User: The target is a galectin from the conger eel, Conger conger: MTVEFKNMSFKSGMELKVTGSPNKNASRFVIEVRESDENIALHFTPTFCGVIIMNSMKDGVWGEEVRSSHFPYQCLQEFVVTITFTDTAFYINLHDGHMLEFPNRLQKMRYDFIKIFDDVKVNGMDMK

The starting binder is this nanobody: EVQLVESGGGLVQAGGSLRLSCAASGSTISNYATGWYRQAPGKQRVVVASIFRDGGTKYSNSVKGRFTISRDNAKNTVYLQMNSLKPEDTAVYYCWLLKSQFDLYWGQGTQVTVSS

Predicted structure:
Amino acid sequence: MTVEFKNMSFKSGMELKVTGSPNKNASRFVIEVRESDENIALHFTPTFCGVIIMNSMKDGVWGEEVRSSHFPYQCLQEFVVTITFTDTAFYINLHDGHMLEFPNRLQKMRYDFIKIFDDVKVNGMDMK
Amino acid sequence: EVQLVESGGGLVQAGGSLRLSCAASGSTISNYATGWYRQAPGKQRVVVASIFRDGGTKYSNSVKGRFTISRDNAKNTVYLQMNSLKPEDTAVYYCWLLKSQFDLYWGQGTQVTVSS
Repeated sequence: MTVEFKNMSFKSGMELKVTGSPNKNASRFVIEVRESDENIALHFTPTFCGVIIMNSMKDGVWGEEVRSSHFPYQCLQEFVVTITFTDTAFYINLHDGHMLEFPNRLQKMRYDFIKIFDDVKVNGMDMK
Repeated sequence: EVQLVESGGGLVQAGGSLRLSCAASGSTISNYATGWYRQAPGKQRVVVASIFRDGGTKYSNSVKGRFTISRDNAKNTVYLQMNSLKPEDTAVYYCWLLKSQFDLYWGQGTQVTVSS
């Protein structure tokens, strides 16, 4: 599944809440916070080997991956991912209260595009 | 192209042991996280064991104390030593290699059957 949200005006201090369910036999799913196709502030991808990978893209070039072995997702089980950010970092609540940090390498205070894709069903998205 | 080939599966009585091997080509296993998952008929994939670039390991609760993941970097091979096997361990076992945020590889699997 691929869902794109445009003109979101996701600003520093706001909370982005994504509710979804991984597919049966999921390999991975991806949540991205983007400025454009070539500038991706957060590429958040749980891989179902039990590793979460986060990265960014600047001017079409991927940065250095940040990985976590904390993995609370299960296929077919609904999750909630909550994202907020500052000019220096994203903070991602994984579902079970565990929080990851990823640098805001683009250093923007507003991102207008959200993309959610691969082996996931999007059940809802809320921003406040 | 990364290829992963599992071997060492078979039929074993409960309480027995097996050692699975995963020979990798097209990538150097010590540079990446590698591990094992299993899938029984009609069930979801279950992560079993992981070995990370720094040599750290992680096990599911169902196999802790019975299974040991290791690697031989010279042979580019990941192993799963399975002791005290139970009928519940019956599954196809797949190795995996996580190369990047885009590239998760797995092999064709090897069948493990544990009889009571």

Where do they meet?

Advisor: The site spans target strands carrying His43, Thr47, Val51, Ile53, Asn55 and Arg67, and loops carrying Asn25, Arg28, Cys49, Trp62, Glu65 and Ser69. The nanobody, numbered sequentially rather than by an antibody scheme, approaches with CDR3, CDR2 and part of its framework. All structures and binding changes here are computed by a model, not measured. Each design changes the reference, the best binder so far.

User: The first design changes Lys58 to Phe in CDR2 and Ser100 to Arg in CDR3. Lys58 hydrogen-bonds to the backbone of target Ser69, while Ser100 grazes target Ile53, Glu65 and Arg67. Is this a stronger or a weaker candidate?

Advisor: Much weaker, the model predicts, with no reliable placement. Phenylalanine cannot supply lysine's hydrogen bond, and arginine may be repelled by target Arg67, but either change could be responsible.

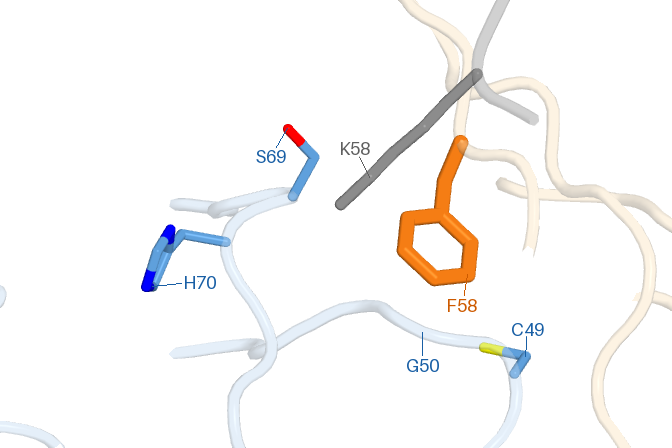
Lys58 to Phe near target Cys49, Gly50, Ser69 and His70, with the old side chain gray, the new one orange and target residues blue. Throughout, dashed lines are the polar contacts of just the one model drawn; the discussion ignores those that don't recur across predictions.

User: In CDR3, Lys99 hydrogen-bonds through its backbone to target Arg67, and Phe102 rests on target Trp62. Does changing Lys99 to Asn and Phe102 to Tyr weaken the interaction?

Advisor: Yes, the predicted interaction weakens sharply. The binder's position becomes uncertain, so there are no trustworthy contacts to show which change matters.

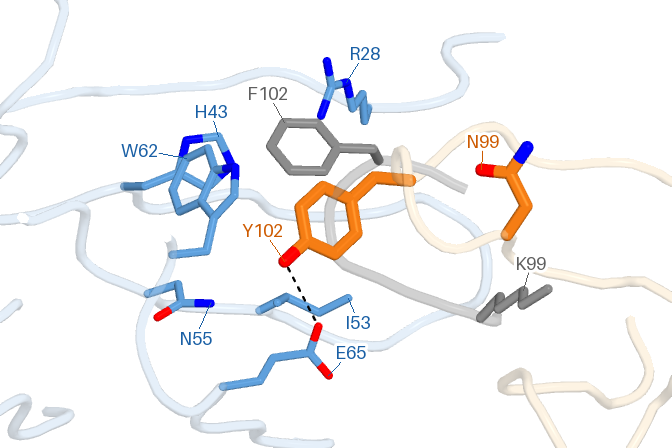
Phe102 to Tyr and Lys99 to Asn, with target Arg28, His43, Trp62 and Glu65.

User: Leu104 in CDR3 lies against target Cys49. True or false: changing Leu104 to Asp makes binding less tight than the reference's.

Advisor: True, far less tight in the prediction, and no dependable complex emerges. Aspartate probably pays to shed water beside a nonpolar patch that leucine covers comfortably.

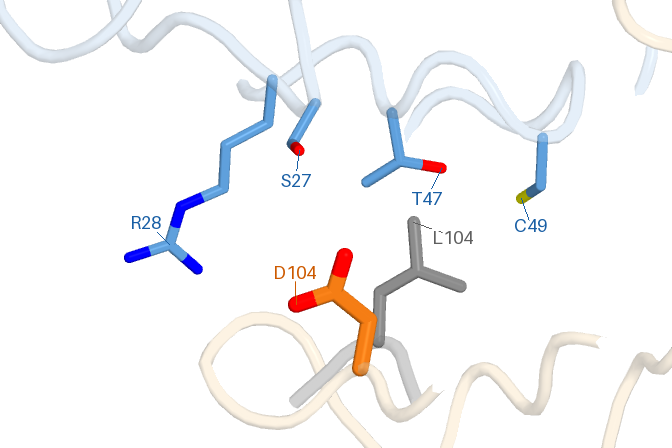
Leu104 to Asp beside target Ser27, Arg28, Thr47 and Cys49.

User: Phe52 in CDR2 leans on target Ser69, which Lys58 also holds. With Phe52 to Asn and Lys58 to Gln, is binding tightened or loosened?

Advisor: Loosened, by the look of the model. Asn52 finds no lasting contact and Gln58 only brushes Ser69. Binder Val47 leaves target Cys49, and binder Leu98 and Lys99 lose their backbone bonds to target Arg67. The hold on Ser69 may therefore help position CDR3.

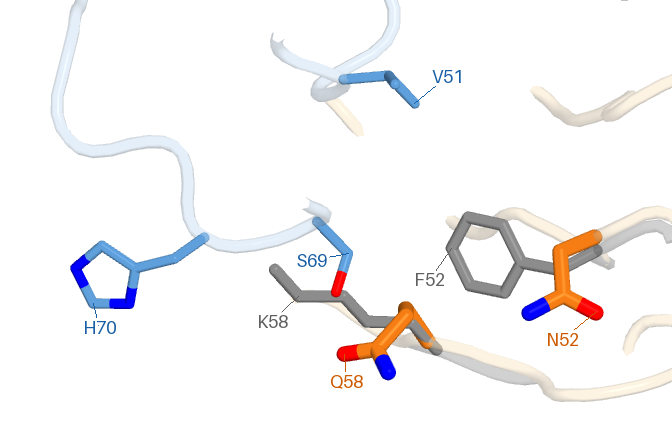
Lys58 to Gln and Phe52 to Asn near target Val51, Ser69 and His70.

User: Next come Trp96 to Tyr and Gln101 to Asn, both in CDR3. Trp96 covers target Cys49. Gln101 nestles among target His43, Ile53, Asn55 and Trp62, bonding to Asn55 and, through backbone, to Glu65. Stronger or weaker?

Advisor: Much weaker, it seems, with no convincing predicted arrangement. Both replacements keep similar chemistry but are smaller, so one or both may fall short of their partners.

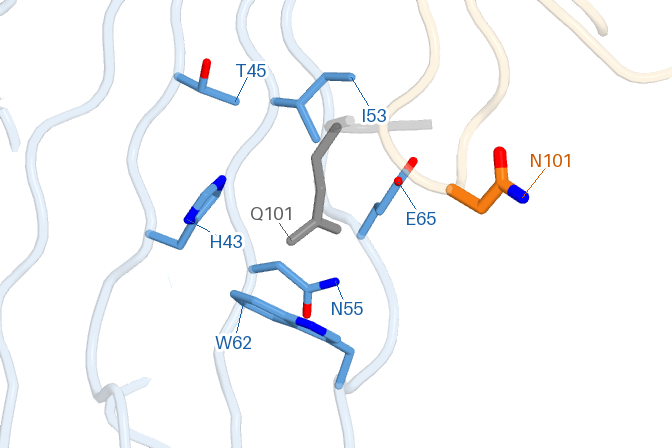
Gln101 to Asn, laid onto the earlier design's pose, with target His43, Ile53, Asn55, Trp62 and Glu65.

User: Leu98 in CDR3 contacts target Thr47, Cys49, Val51, Ile53 and Arg67. Does changing Leu98 to Met, along with Gln101 to Leu in its pocket by target Asn55, weaken the interaction?

Advisor: Yes, greatly, according to the model, which cannot settle on a complex. Leucine cannot make glutamine's side-chain hydrogen bond, and flexible methionine may fit less snugly than branched leucine. Their separate effects are unknown.

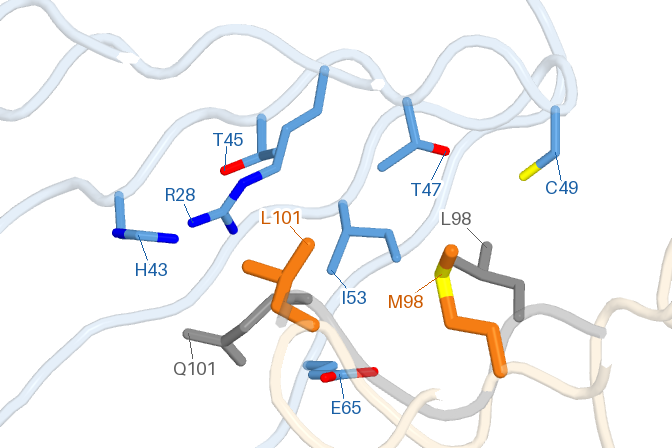
Gln101 to Leu and Leu98 to Met among target His43, Thr47, Cys49, Ile53 and Glu65.

User: Ala33 in CDR1 only just reaches target Arg67. True or false: with Ala33 to Val, the binder holds less tightly than the reference.

Advisor: True, it is predicted to bind less tightly. Val33 skims target Val51 and Arg67, and binder Leu98 loses its backbone bond to Arg67. Nonpolar bulk may disturb the arginine without offering it anything in return.

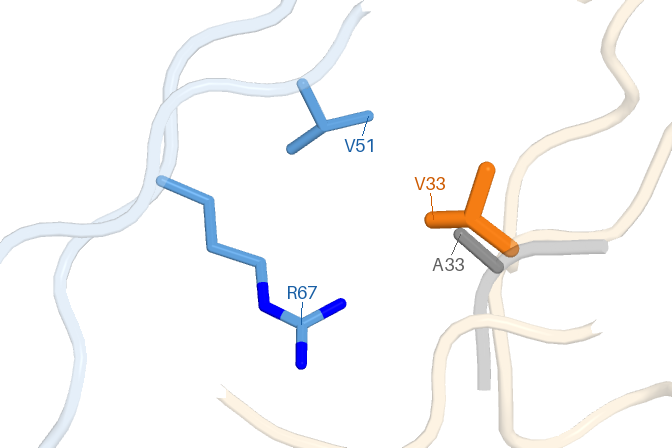
Ala33 to Val beside target Val51 and Arg67.

User: Back at the residues holding target Ser69, do Phe52 to His and Lys58 to Leu tighten or loosen binding?

Advisor: The prediction is looser binding. Leu58 lies against Ser69 without a hydrogen bond, and His52 has no stable partner. Again, binder Val47 leaves target Cys49 and the CDR3 backbone bonds to target Arg67 disappear, suggesting that touching Ser69 is not enough.

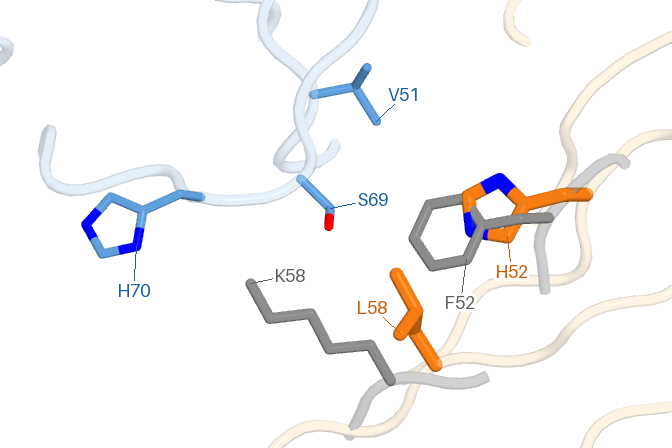
Lys58 to Leu and Phe52 to His near target Val51, Ser69 and His70.

User: Would Phe102 to Tyr alone, against target Trp62, give a stronger or a weaker candidate?

Advisor: A far weaker one, with no credible docking in the model. This change could by itself account for the earlier result alongside Asn99. The added hydroxyl may lack room or a partner, though no contacts confirm that.

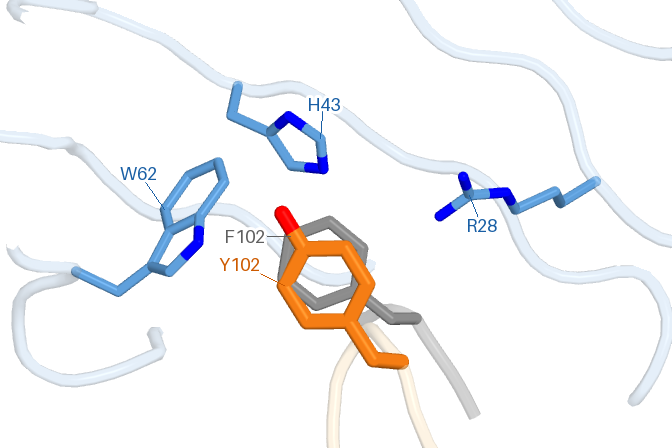
Phe102 to Tyr near target Arg28, His43 and Trp62.

User: Does Lys99 to Pro, where the backbone bonds to target Arg67, weaken the interaction?

Advisor: No, the modelled interaction is essentially unaffected, and the reference stays. Pro99 keeps the bond, presumably through its carbonyl oxygen, so the lysine side chain appears dispensable.

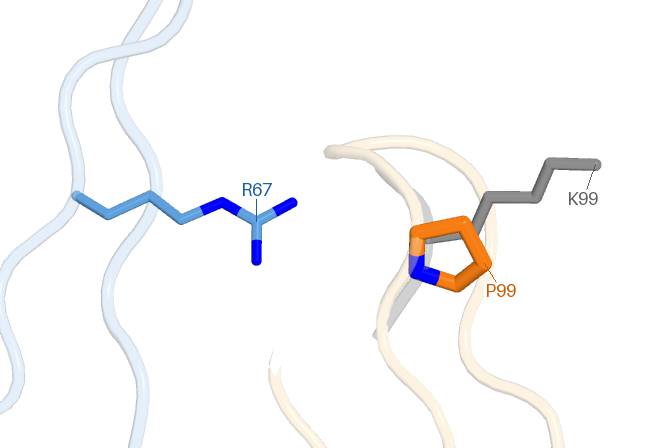
Lys99 to Pro beside target Arg67.

User: Now take Ala33 to Glu, at the edge of target Arg67, with Asp103 to Ser, a CDR3 position with no regular target contact. True or false: this binds less tightly than the reference.

Advisor: True, as computed. Yet Glu33 forms a salt bridge with Arg67 and presses on target Val51, while Ser103 stays unengaged. Framework Gln44 also gains contact with target Leu76, and framework Arg45 bonds to the backbone of target Asn25. These gains don't explain the decline; glutamate may be too long, or Asp103 may support its own loop.

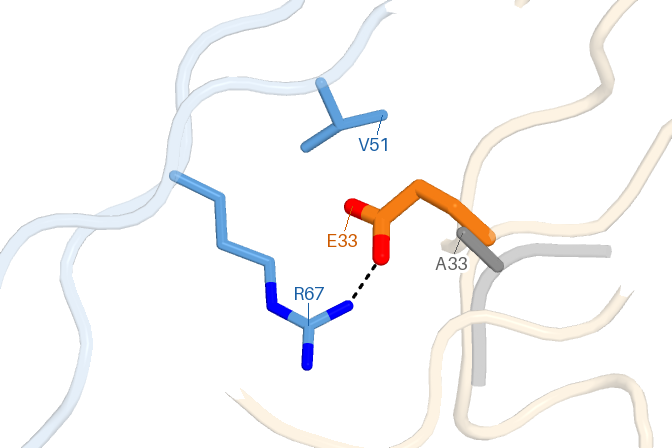
Ala33 to Glu beside target Val51 and Arg67.

User: Trp96 covers target Cys49 and Phe102 meets target Trp62. With Trp96 to Ile and Phe102 to Leu, is binding tightened or loosened?

Advisor: Greatly loosened, the model suggests, leaving the placement unresolved. Both replacements are hydrophobic, so the size or flat shape of at least one original ring probably matters.

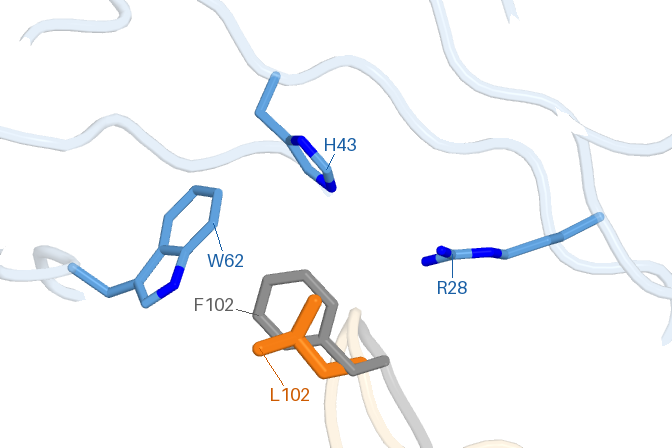
Phe102 to Leu near target Arg28, His43 and Trp62.

User: What about Ala33 to Asp, next to target Arg67, with Gly56 to Ser, a CDR2 position making no consistent target contact? Stronger or weaker?

Advisor: Stronger, it seems from the prediction, and this becomes the reference, with both changes kept. Asp33 forms a salt bridge with Arg67, while Ser56 stays off the target. Aspartate may supply the charge without crowding target Val51, which valine and glutamate both reach, though a contribution from Ser56 cannot be excluded.

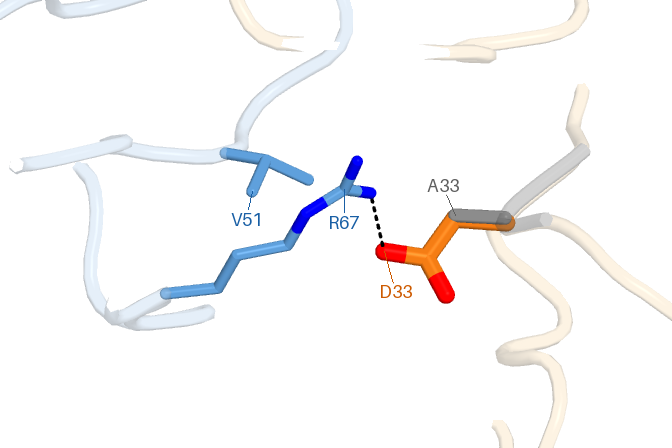
Ala33 to Asp beside target Val51 and Arg67.

User: In this reference, Gln101 keeps its pocket and its bond to target Asn55, with backbone bonds to target Arg28 and Glu65. Does Gln101 to Pro weaken the interaction?

Advisor: Yes, severely in the model, which finds no secure pose. Proline has neither the side-chain amide nor a backbone NH, and it may distort the loop. Like asparagine and leucine, it cannot offer a polar tip at glutamine's reach.

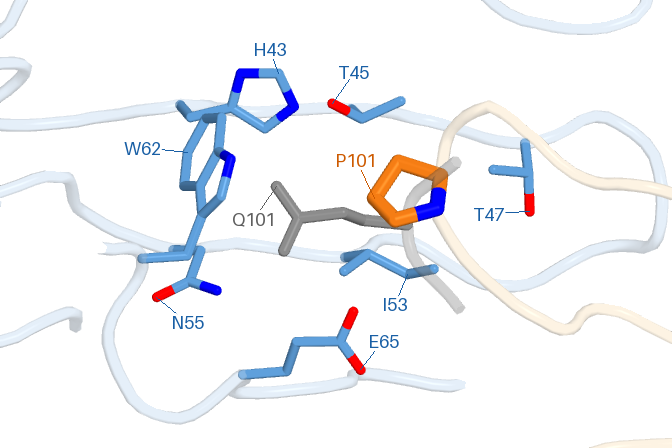
Gln101 to Pro among target His43, Ile53, Asn55, Trp62 and Glu65.

User: In CDR2, Ser50 glances off target Cys49 and Arg53 has no persistent target contact. True or false: Ser50 to Met with Arg53 to Ser binds less tightly than the reference.

Advisor: False; it is predicted to bind more tightly, and both changes enter the reference. Met50 settles on target Gly50, while Ser53 remains free. Framework Arg45 gains a bond to the backbone of target Ala26, though binder Gln44 loses one to target Asn25 and binder Val47 leaves Cys49. Methionine plausibly fills space that glycine leaves open, but the changes are not tested apart.

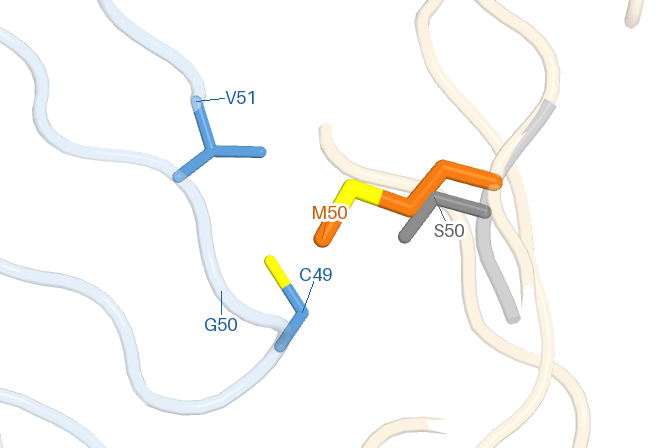
Ser50 to Met near target Cys49, Gly50 and Val51.

User: Phe52 still leans on target Ser69, and Lys99 still bonds to target Arg67. With Phe52 to Ser and Lys99 to Tyr, is binding tightened or loosened?

Advisor: Loosened, going by the prediction. Ser52 loses steady contact, Tyr99 merely brushes Arg67, and binder Met50 shifts from target Gly50 to Ser69. The methionine may be drifting into the space vacated by the ring.

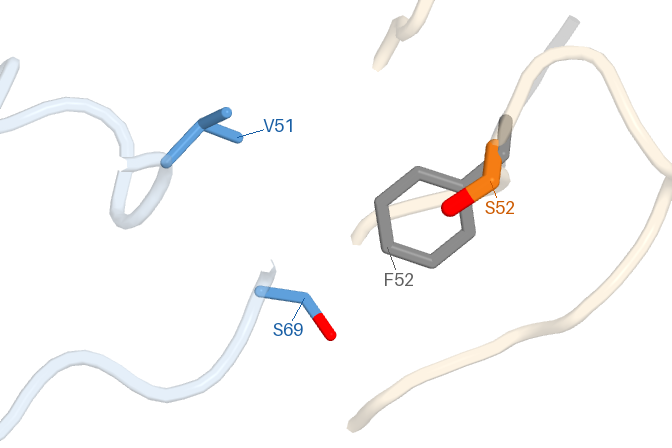
Phe52 to Ser near target Val51 and Ser69.

User: On this reference, would Lys99 to Pro, at the backbone bond to target Arg67, make a stronger or a weaker candidate?

Advisor: Stronger, the model indicates, so Pro99 is kept. The bond persists and binder Lys58 gains another to target Ser69, while binder Leu98 leaves target Cys49. Proline may stiffen CDR3 in a useful shape. It was neutral earlier, so any benefit seems to depend on the intervening changes, in a way the contacts don't explain.

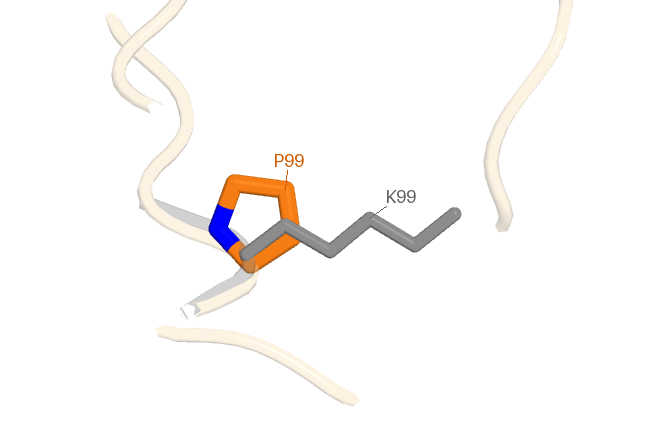
Lys99 to Pro, with no target residue close enough to be drawn.

User: Which design is best overall, and what does this target want?

Advisor: That last design, carrying Asp33, Met50, Ser53, Ser56 and Pro99, is predicted to bind far better than the start, with a confidently modelled interface: EVQLVESGGGLVQAGGSLRLSCAASGSTISNYDTGWYRQAPGKQRVVVAMIFSDGSTKYSNSVKGRFTISRDNAKNTVYLQMNSLKPEDTAVYYCWLLPSQFDLYWGQGTQVTVSS

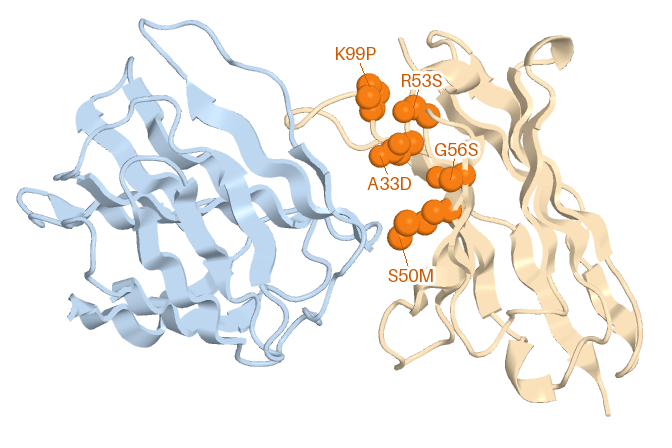
The final complex, target pale blue and binder pale orange, with side chains that differ from the start as orange spheres.

The predictions favor a closely fitted CDR3: Gln101 reaching target His43 and Asn55, Phe102 on target Trp62, Leu98 over target Thr47, Val51 and Ile53, and nonpolar Trp96 and Leu104 on target Cys49. Target Arg67 suits a short acid at binder position 33 and backbone bonds from Leu98 and Pro99. In CDR2, they favor Met50 over target Gly50 and Val51, with aromatic Phe52 and hydrogen-bonding Lys58 at target Ser69. Framework Gln44 and Arg45 secure the rim through the backbone of target Cys75, Asn25 and Ala26.

The clearest binder changes to avoid are valine at 33, proline at 101, tyrosine at 102 and aspartate at 104. Replacing Phe52, Lys58, Trp96 or Leu98 also looks unfavorable, although that evidence comes only from paired changes.